# Designing a minibinder for an Arcicella DUF3846 protein

The target is a DUF3846 domain-containing protein from Arcicella, or possibly one domain of it.

Target sequence: MAKKIKALFIDVVKQTVTPIEIKNKFSEYYPLLECQIIEPIYLENSDVIYIDEEGLLCEQEGYFRLKGYPQVYAGHGLVIGTELNKQNEKDDGNCLSTLQDILNLIIFLRPNEVSGDDIEPFFEFIPYN

Starting binder sequence: MTKPARRLKEEIERALKRFDALEPGMELLVMVGGPLLAAAVKILRSDPRYNVTVLPPDESGDPNVRTIQVRRADDEEAQ

Backbone model:
């Protein structure tokens, strides 16, 4: 049974972060993130930020970066916590991050502020036998 | 194609050019953020010269970085 949890909504159009309450199920997340498939960004405090998994493949109205993370992210974000249920399985829960934590972490970008330099793939050439 | 996707393709093609010049027995690891994984795999698998394997996430590493293993198909057939 889905329950309401406390989350933080990252709005890249308004460039705001706001507290919200939302049911902890993906059917509630998709309309908010305006996407059909989501991907987590894992934070050090066990929170995740759900984003549009395919956001970088389309033109977007807004973007953001996270300080200490190597690449830009496209579209809105949803900061969600992680908890264990009674079956000791991971479930979405109340976020641990405060509004100020996210505001200190985030850098909003307009489309004209994003360049190819915001993409940082890494390559290694290694012997394998 | 968006600017991020175009840049990703350019960087991968540059890396593959370096890779093709290396001796047999070398592999290329391509490391990208999760949102770029599908795009990187598509680019790499469009070229049949390469065997492309998405590695499982490493619990001891950065969970936000995904790794794709690339080996030259000719090198593996010779083994």
């Amino acid at each position: 049974m889905a329950k309401k949890i406390k989350a933080l909504f990252i709005d890249v159009v308004k460039q705001t972060v706001t507290p919200i309450e939302i049911k902890n199920k993906f059917s509630e997340y998709y309309p908010l993130l305006e996407c059909q498939i989501i991907e987590p960004i894992y934070l050090e405090n066990s929170d995740v930020i759900y984003i549009d998994e395919e956001g970088l493949l389309c033109e977007q109205e807004g973007y953001f970066r996270l300080k200490g993370y190597p690449q830009v992210y496209a579209g809105h974000g949803l900061v969600i916590g992680t908890e264990l249920n009674k079956q000791n399985e991971k479930d979405d829960g109340n976020c641990l991050s405060t509004l100020q934590d996210i505001l200190n972490l985030i850098i909003f970008l307009r489309p004209n502020e994003v360049s190819g330099d915001d993409i940082e793939p890494f390559f290694e050439f290694i012997p394998y036998n | 194609m968006t600017k991020p996707a175009r840049r990703l393709k350019e960087e991968i093609e540059r890396a593959l050019k370096r890779f093709d010049a290396l001796e047999p027995g070398m592999e290329l690891l391509v490391m990208v953020g999760g949102p770029l994984l599908a795009a990187a795999v598509k680019i790499l698998r469009s070229d049949p010269r390469y065997n492309v394997t998405v590695l499982p996430p490493d619990e001891s590493g950065d969970p936000n970085v995904r790794t794709i293993q690339v080996r030259r198909a000719d090198d593996e057939e010779a083994q």

All structures and changes in binding described here are computed predictions, not measurements.

## The second helix

The first candidate mutates binder glycine 34 to serine, which is expected to enhance affinity greatly. Contacts explain little of this: the glycine grazes target Glu39 and Gln71, and the serine only grazes Glu39 and Pro40. Serine may steady the start of the helix, being less flexible than glycine and offering a hydroxyl near an acidic residue. This candidate becomes the reference, the design on which further mutations are made.

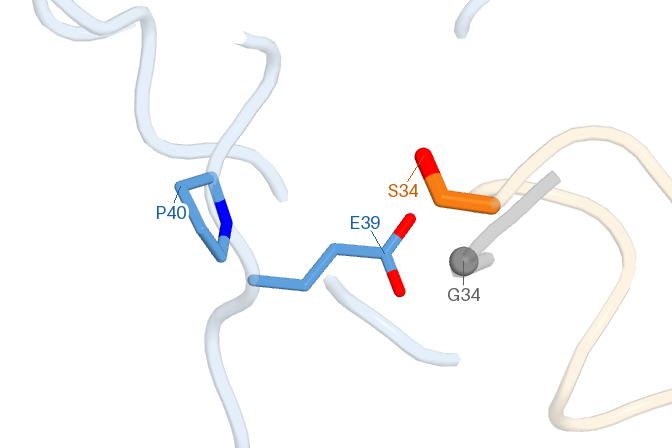
Glycine 34 to serine beside target Glu39 and Pro40, with the old side chain gray, the new one orange and target residues blue. Each close-up shows one of several predicted models, with close polar atoms joined by dashes; the text follows the consensus of the predictions, so the two can differ.

Next come leucine 36 to phenylalanine, alanine 38 to isoleucine and alanine 39 to serine, together predicted to impair binding severely. Phe36 keeps the leucine's contacts with target Leu56 and Ile119 and adds Gln71. Ile38 meets target Glu53 in place of Glu54, while position 39 still only brushes Leu57. A rigid ring or a β-branched side chain may fit this helix poorly, but their effects cannot be separated. All are dropped.

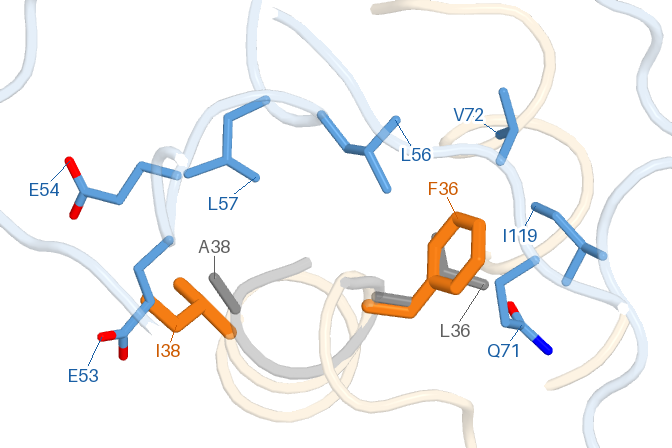
Leucine 36 to phenylalanine and alanine 38 to isoleucine, with target Glu53, Glu54, Leu56, Leu57, Gln71 and Ile119.

## The first helix and the strands

Combining arginine 6 to glycine with arginine 71 to glutamate is expected to reduce affinity sharply. Binder position 6 gives up a faint touch on target Glu59, while the new Glu71 stays against target Tyr128 and even hydrogen-bonds to it. Glycine may loosen the helix, and losing both positive charges could be costly against an acidic target. The reference stands.

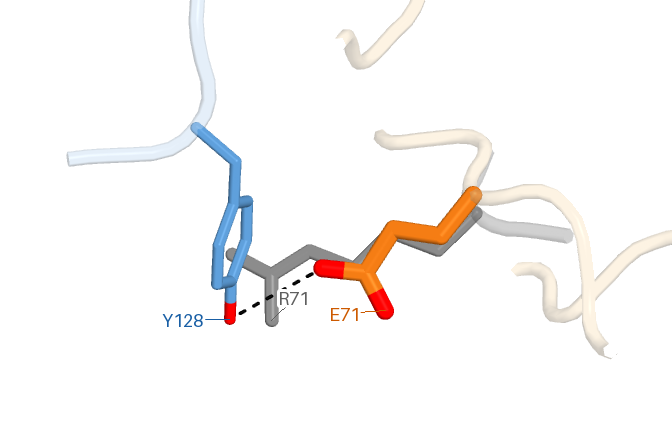
Arginine 71 to glutamate beside target Tyr128.

A large predicted loss of binding follows phenylalanine 19 to valine, glutamate 27 to aspartate and arginine 71 to methionine. Val19 still touches target Phe125, and Met71 still touches Tyr128. The shorter Asp27 keeps the backbone hydrogen bond to target Ile126 but no longer packs against that residue. Smaller side chains may cover the target's strand less well, though no single cause is established. None is kept.

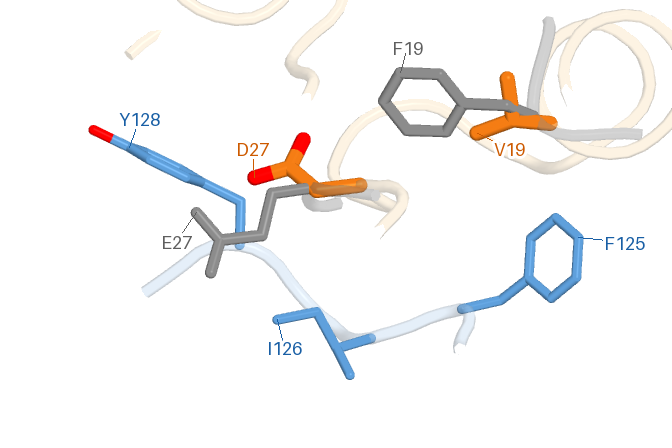
Glutamate 27 to aspartate and phenylalanine 19 to valine, with target Phe125, Ile126 and Tyr128.

The next candidate carries arginine 7 to leucine, glutamate 11 to lysine and alanine 15 to leucine, and is predicted to impair binding. Leu7 cannot form the arginine's salt bridge to target Asp117, although Lys11 makes a new one to Glu120. Leu15 reaches both target Phe123 and Phe125, yet binder positions 11 and 12 lose contact with Phe123. The helix may sit less snugly over that ring. The reference is unchanged.

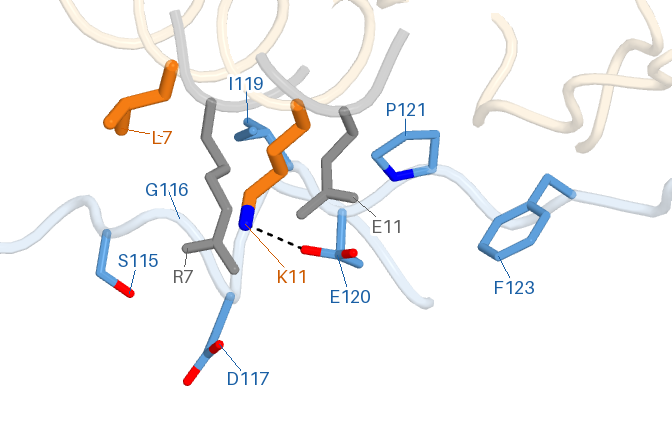
Glutamate 11 to lysine and arginine 7 to leucine, with target Asp117, Ile119, Glu120, Pro121 and Phe123.

Leucine 29 to phenylalanine, on its own, leaves predicted affinity essentially unchanged. Both residues make a backbone hydrogen bond with target Glu124 and rest on Ile126, which suggests that either large hydrophobic side chain serves. A salt bridge also appears between binder Arg66 and target Glu39, without evident benefit. Leucine stays.

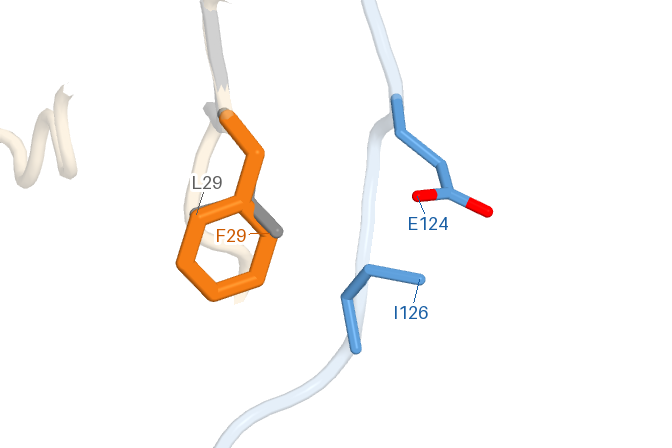
Leucine 29 to phenylalanine, with target Glu124 and Ile126.

Together, threonine 2 to phenylalanine, leucine 28 to lysine and asparagine 64 to valine are expected to reduce affinity drastically. No reliable bound arrangement emerges, so only the old contacts offer clues. In the reference, Thr2 and Asn64 hydrogen-bond to the backbones of target Leu56 and Tyr42, respectively, and Leu28 lies against Phe123 and Phe125. The mutations remove polar side chains from those bonding sites and put a charge beside aromatic rings; either could be harmful. The candidate is discarded.

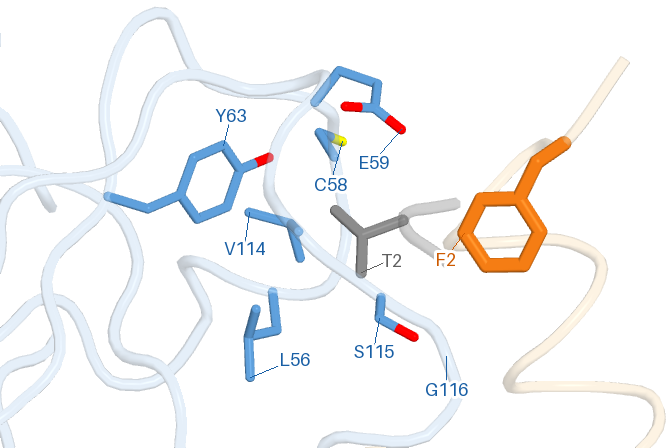
Threonine 2 to phenylalanine, laid onto the reference's pose, near target Leu56, Cys58 and Glu59.

With arginine 7 to lysine, alanine 15 to leucine and leucine 29 to alanine, predicted binding is much weaker. Lys7 retains the charge but loses the salt bridge to target Asp117 and the packing on Ile119. Ala29 loses both the backbone bond to target Glu124 and firm contact with Ile126. Leu15 touches target Phe123, but binder Glu11 and Ile12 no longer do. Both candidates with Leu15 displace Ile12 from this ring, hinting at crowding. These mutations are not retained.

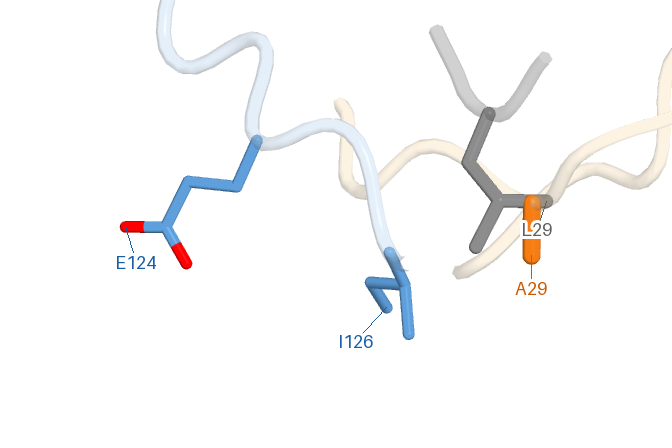
Leucine 29 to alanine, with target Glu124 and Ile126.

Mutating proline 4 to tryptophan makes no appreciable difference to expected affinity. The proline touches target Val72 and Val114; tryptophan adds Leu56, Tyr63 and Ile119, plus a hydrogen bond to the backbone of Ser115. Meanwhile, binder Thr2 shifts its contacts and Pro35 leaves target Ile51. The gains may be offset by these rearrangements, and proline remains.

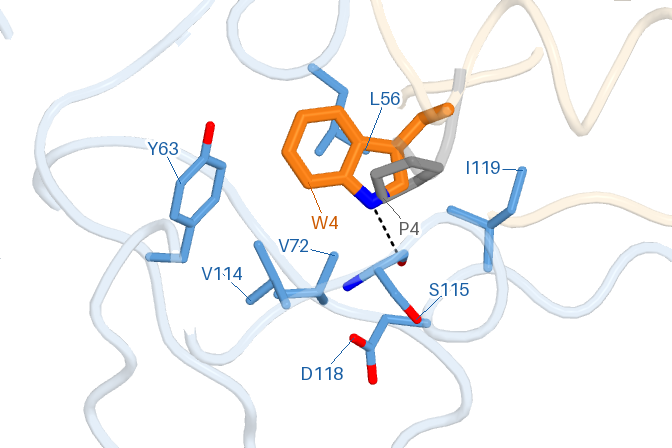
Proline 4 to tryptophan among target Leu56, Tyr63, Val72, Val114, Ser115 and Ile119.

Pairing leucine 8 to phenylalanine with glutamate 11 to lysine is predicted to impair binding heavily. The complex cannot be modelled with confidence. In the reference, Leu8 sits against target Ile119 and Pro121, and Glu11 against Pro121 and Phe123. An aromatic ring may be too bulky at position 8, but Lys11 also appeared in an earlier unfavorable candidate and could contribute. Neither is adopted.

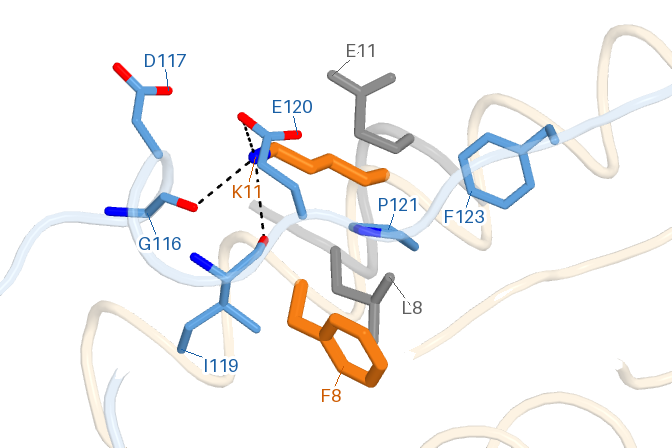
Glutamate 11 to lysine and leucine 8 to phenylalanine, near target Ile119, Glu120, Pro121 and Phe123.

For leucine 8 to isoleucine, phenylalanine 19 to arginine and glycine 33 to asparagine, predicted binding is about level with the reference. Ile8 keeps target Pro121 but loses Ile119, Arg19 still lies against Phe125, and Asn33 firms up a marginal contact with Gln71. Binder Arg7 trades its salt bridge for a hydrogen bond to the backbone of target Gly116. The mutations may each be tolerated or may cancel out, and the reference is retained.

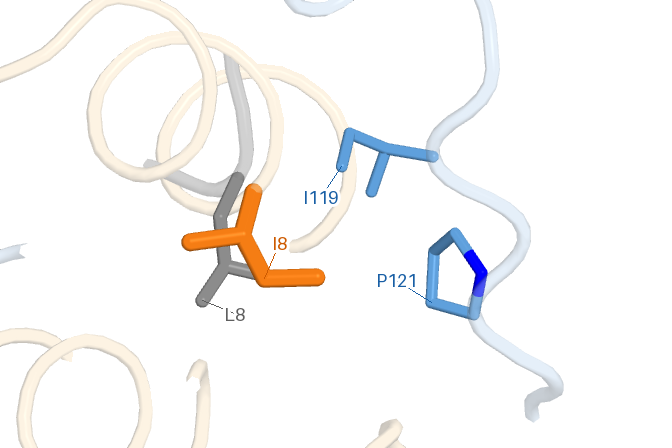
Leucine 8 to isoleucine, with target Ile119 and Pro121.

## Around target Leu56 and Gln71

Alanine 5 to valine, leucine 36 to serine and alanine 38 to leucine are jointly expected to enhance affinity. Val5 makes only light contact with target Leu56 and Ile119. Ser36 gives up target Leu56, keeps Ile119 and hydrogen-bonds to Gln71. Leu38 extends from target Glu54 to Glu53 and Leu57, while binder Thr2 loses its hold on Leu56 and Cys58.

Compared with the earlier Phe36 and Ile38, a small polar residue at 36 and a helix-friendly leucine at 38 may fit better, although no mutation is tested alone. This candidate is the new reference.

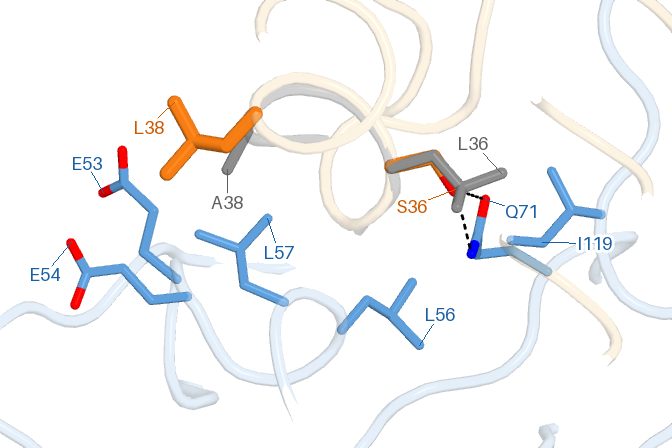
Leucine 36 to serine and alanine 38 to leucine, with target Glu53, Glu54, Leu56, Leu57, Gln71 and Ile119.

Adding lysine 3 to proline and glycine 33 to glutamate is predicted to improve binding. Pro3 touches target Val114 as well as the lysine's partner, Ser115. Glu33 lies against target Pro70 and Gln71, where glycine hardly made contact. Binder Arg7 also gains a hydrogen bond to the backbone of target Gly116 and packing on Ile119. Proline may stiffen the start of the helix while glutamate fills open space. Both pass into the reference.

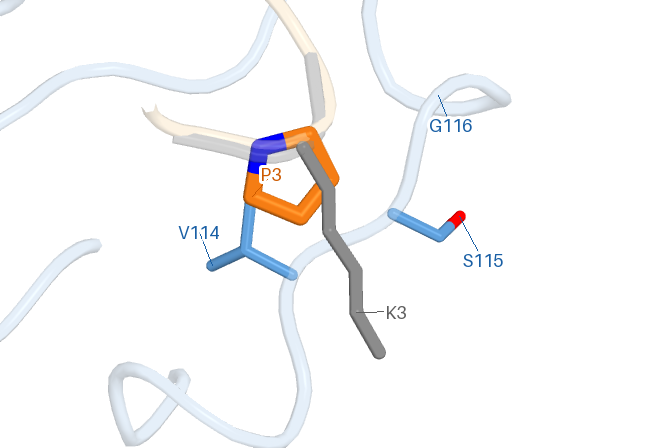
Lysine 3 to proline beside target Val114, Ser115 and Gly116.

## Around target Phe123 and Pro70

Expected affinity falls with leucine 28 to alanine and proline 63 to arginine. Ala28 still touches target Phe125 but no longer reaches Phe123. Arg63 keeps the proline's contact with target Tyr42 while bringing a positive charge close to Lys90. Lost hydrophobic packing and charge repulsion are both plausible causes, and the pair is set aside.

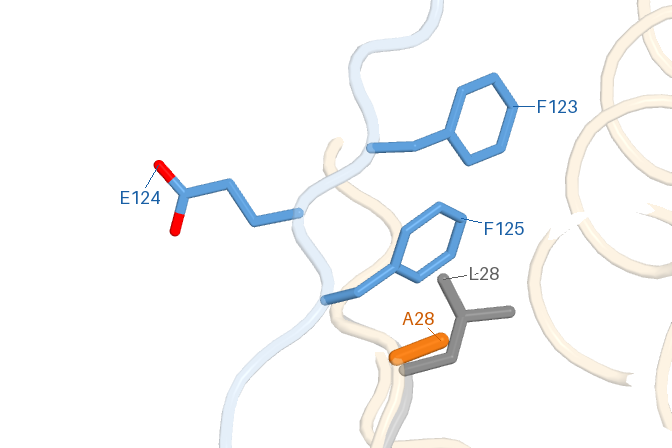
Leucine 28 to alanine, with target Phe123, Glu124 and Phe125.

Alanine 15 to serine is predicted to be roughly neutral for binding. Serine rests on target Phe123 just as alanine does. Taken with the Leu15 candidates, this suggests that small size matters more here than strict hydrophobicity. Alanine is kept.

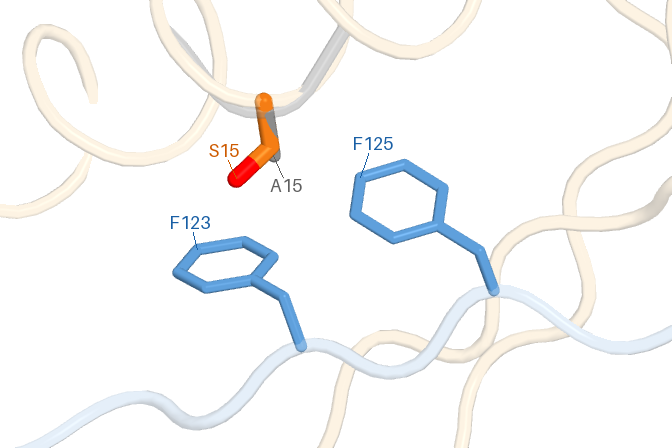
Alanine 15 to serine beside target Phe123 and Phe125.

Changing glutamate 33 to asparagine has little effect on expected affinity. Asn33 keeps target Gln71 but loses Pro70, and binder Arg7 loses its hydrogen bond to target Gly116. Neither these contacts nor the negative charge seems essential. The reference keeps glutamate.

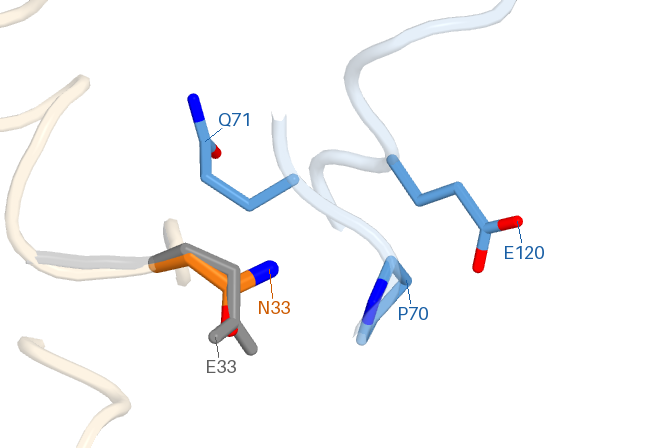
Glutamate 33 to asparagine, with target Pro70, Gln71 and Glu120.

## What the target wants from a binder

The best design overall carries Pro3, Val5, Glu33, Ser34, Ser36 and Leu38. It is predicted to bind far better than the starting design, with a confidently modelled interface in which Ser34 now hydrogen-bonds to target Glu39.

Final binder sequence: MTPPVRRLKEEIERALKRFDALEPGMELLVMVESPSLLAAVKILRSDPRYNVTVLPPDESGDPNVRTIQVRRADDEEAQ

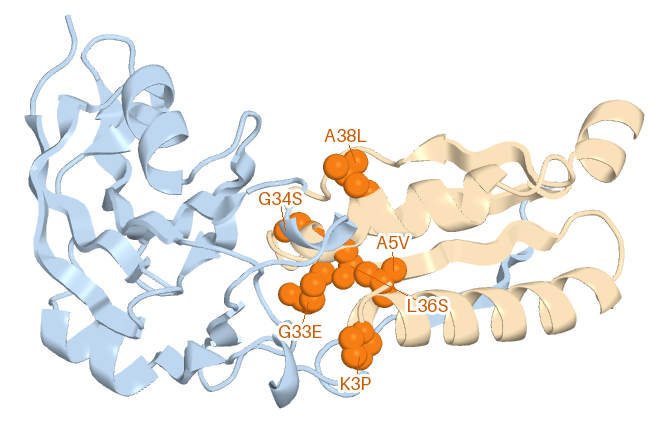
The whole final complex, with the target pale blue, the binder pale orange and side chains that differ from the start as orange spheres.

The predictions favor a binder strand that pairs with the target's Phe122 to Tyr128 stretch, through backbone hydrogen bonds from binder positions 25, 27, 29 and 31. They favor hydrophobic cover around it: binder Ile12, Leu28 and Val30 on target Phe123, and leucine or phenylalanine at 29 on target Ile126. In the first helix, they support an aliphatic residue at 8 against target Pro121, a small one at 15, and arginine at 7 facing the target's Gly116 to Ile119 loop.

The modelled gains come at the start of the first helix and around the second. Serine at 34 is the only one isolated. Pro3, Val5, a polar side chain at 33, Ser36 near target Gln71 and Leu38 near target Leu57 are favored as parts of combinations.

The predictions disfavor candidates that shorten binder positions 27 to 29, put lysine at 11 or 28, add bulk at 8, 15 or 36, replace Arg71, or bring a positive charge near target Lys90. These warnings all come from combined mutations, so each is tentative. Extra contacts alone, as with Trp4, need not raise predicted affinity.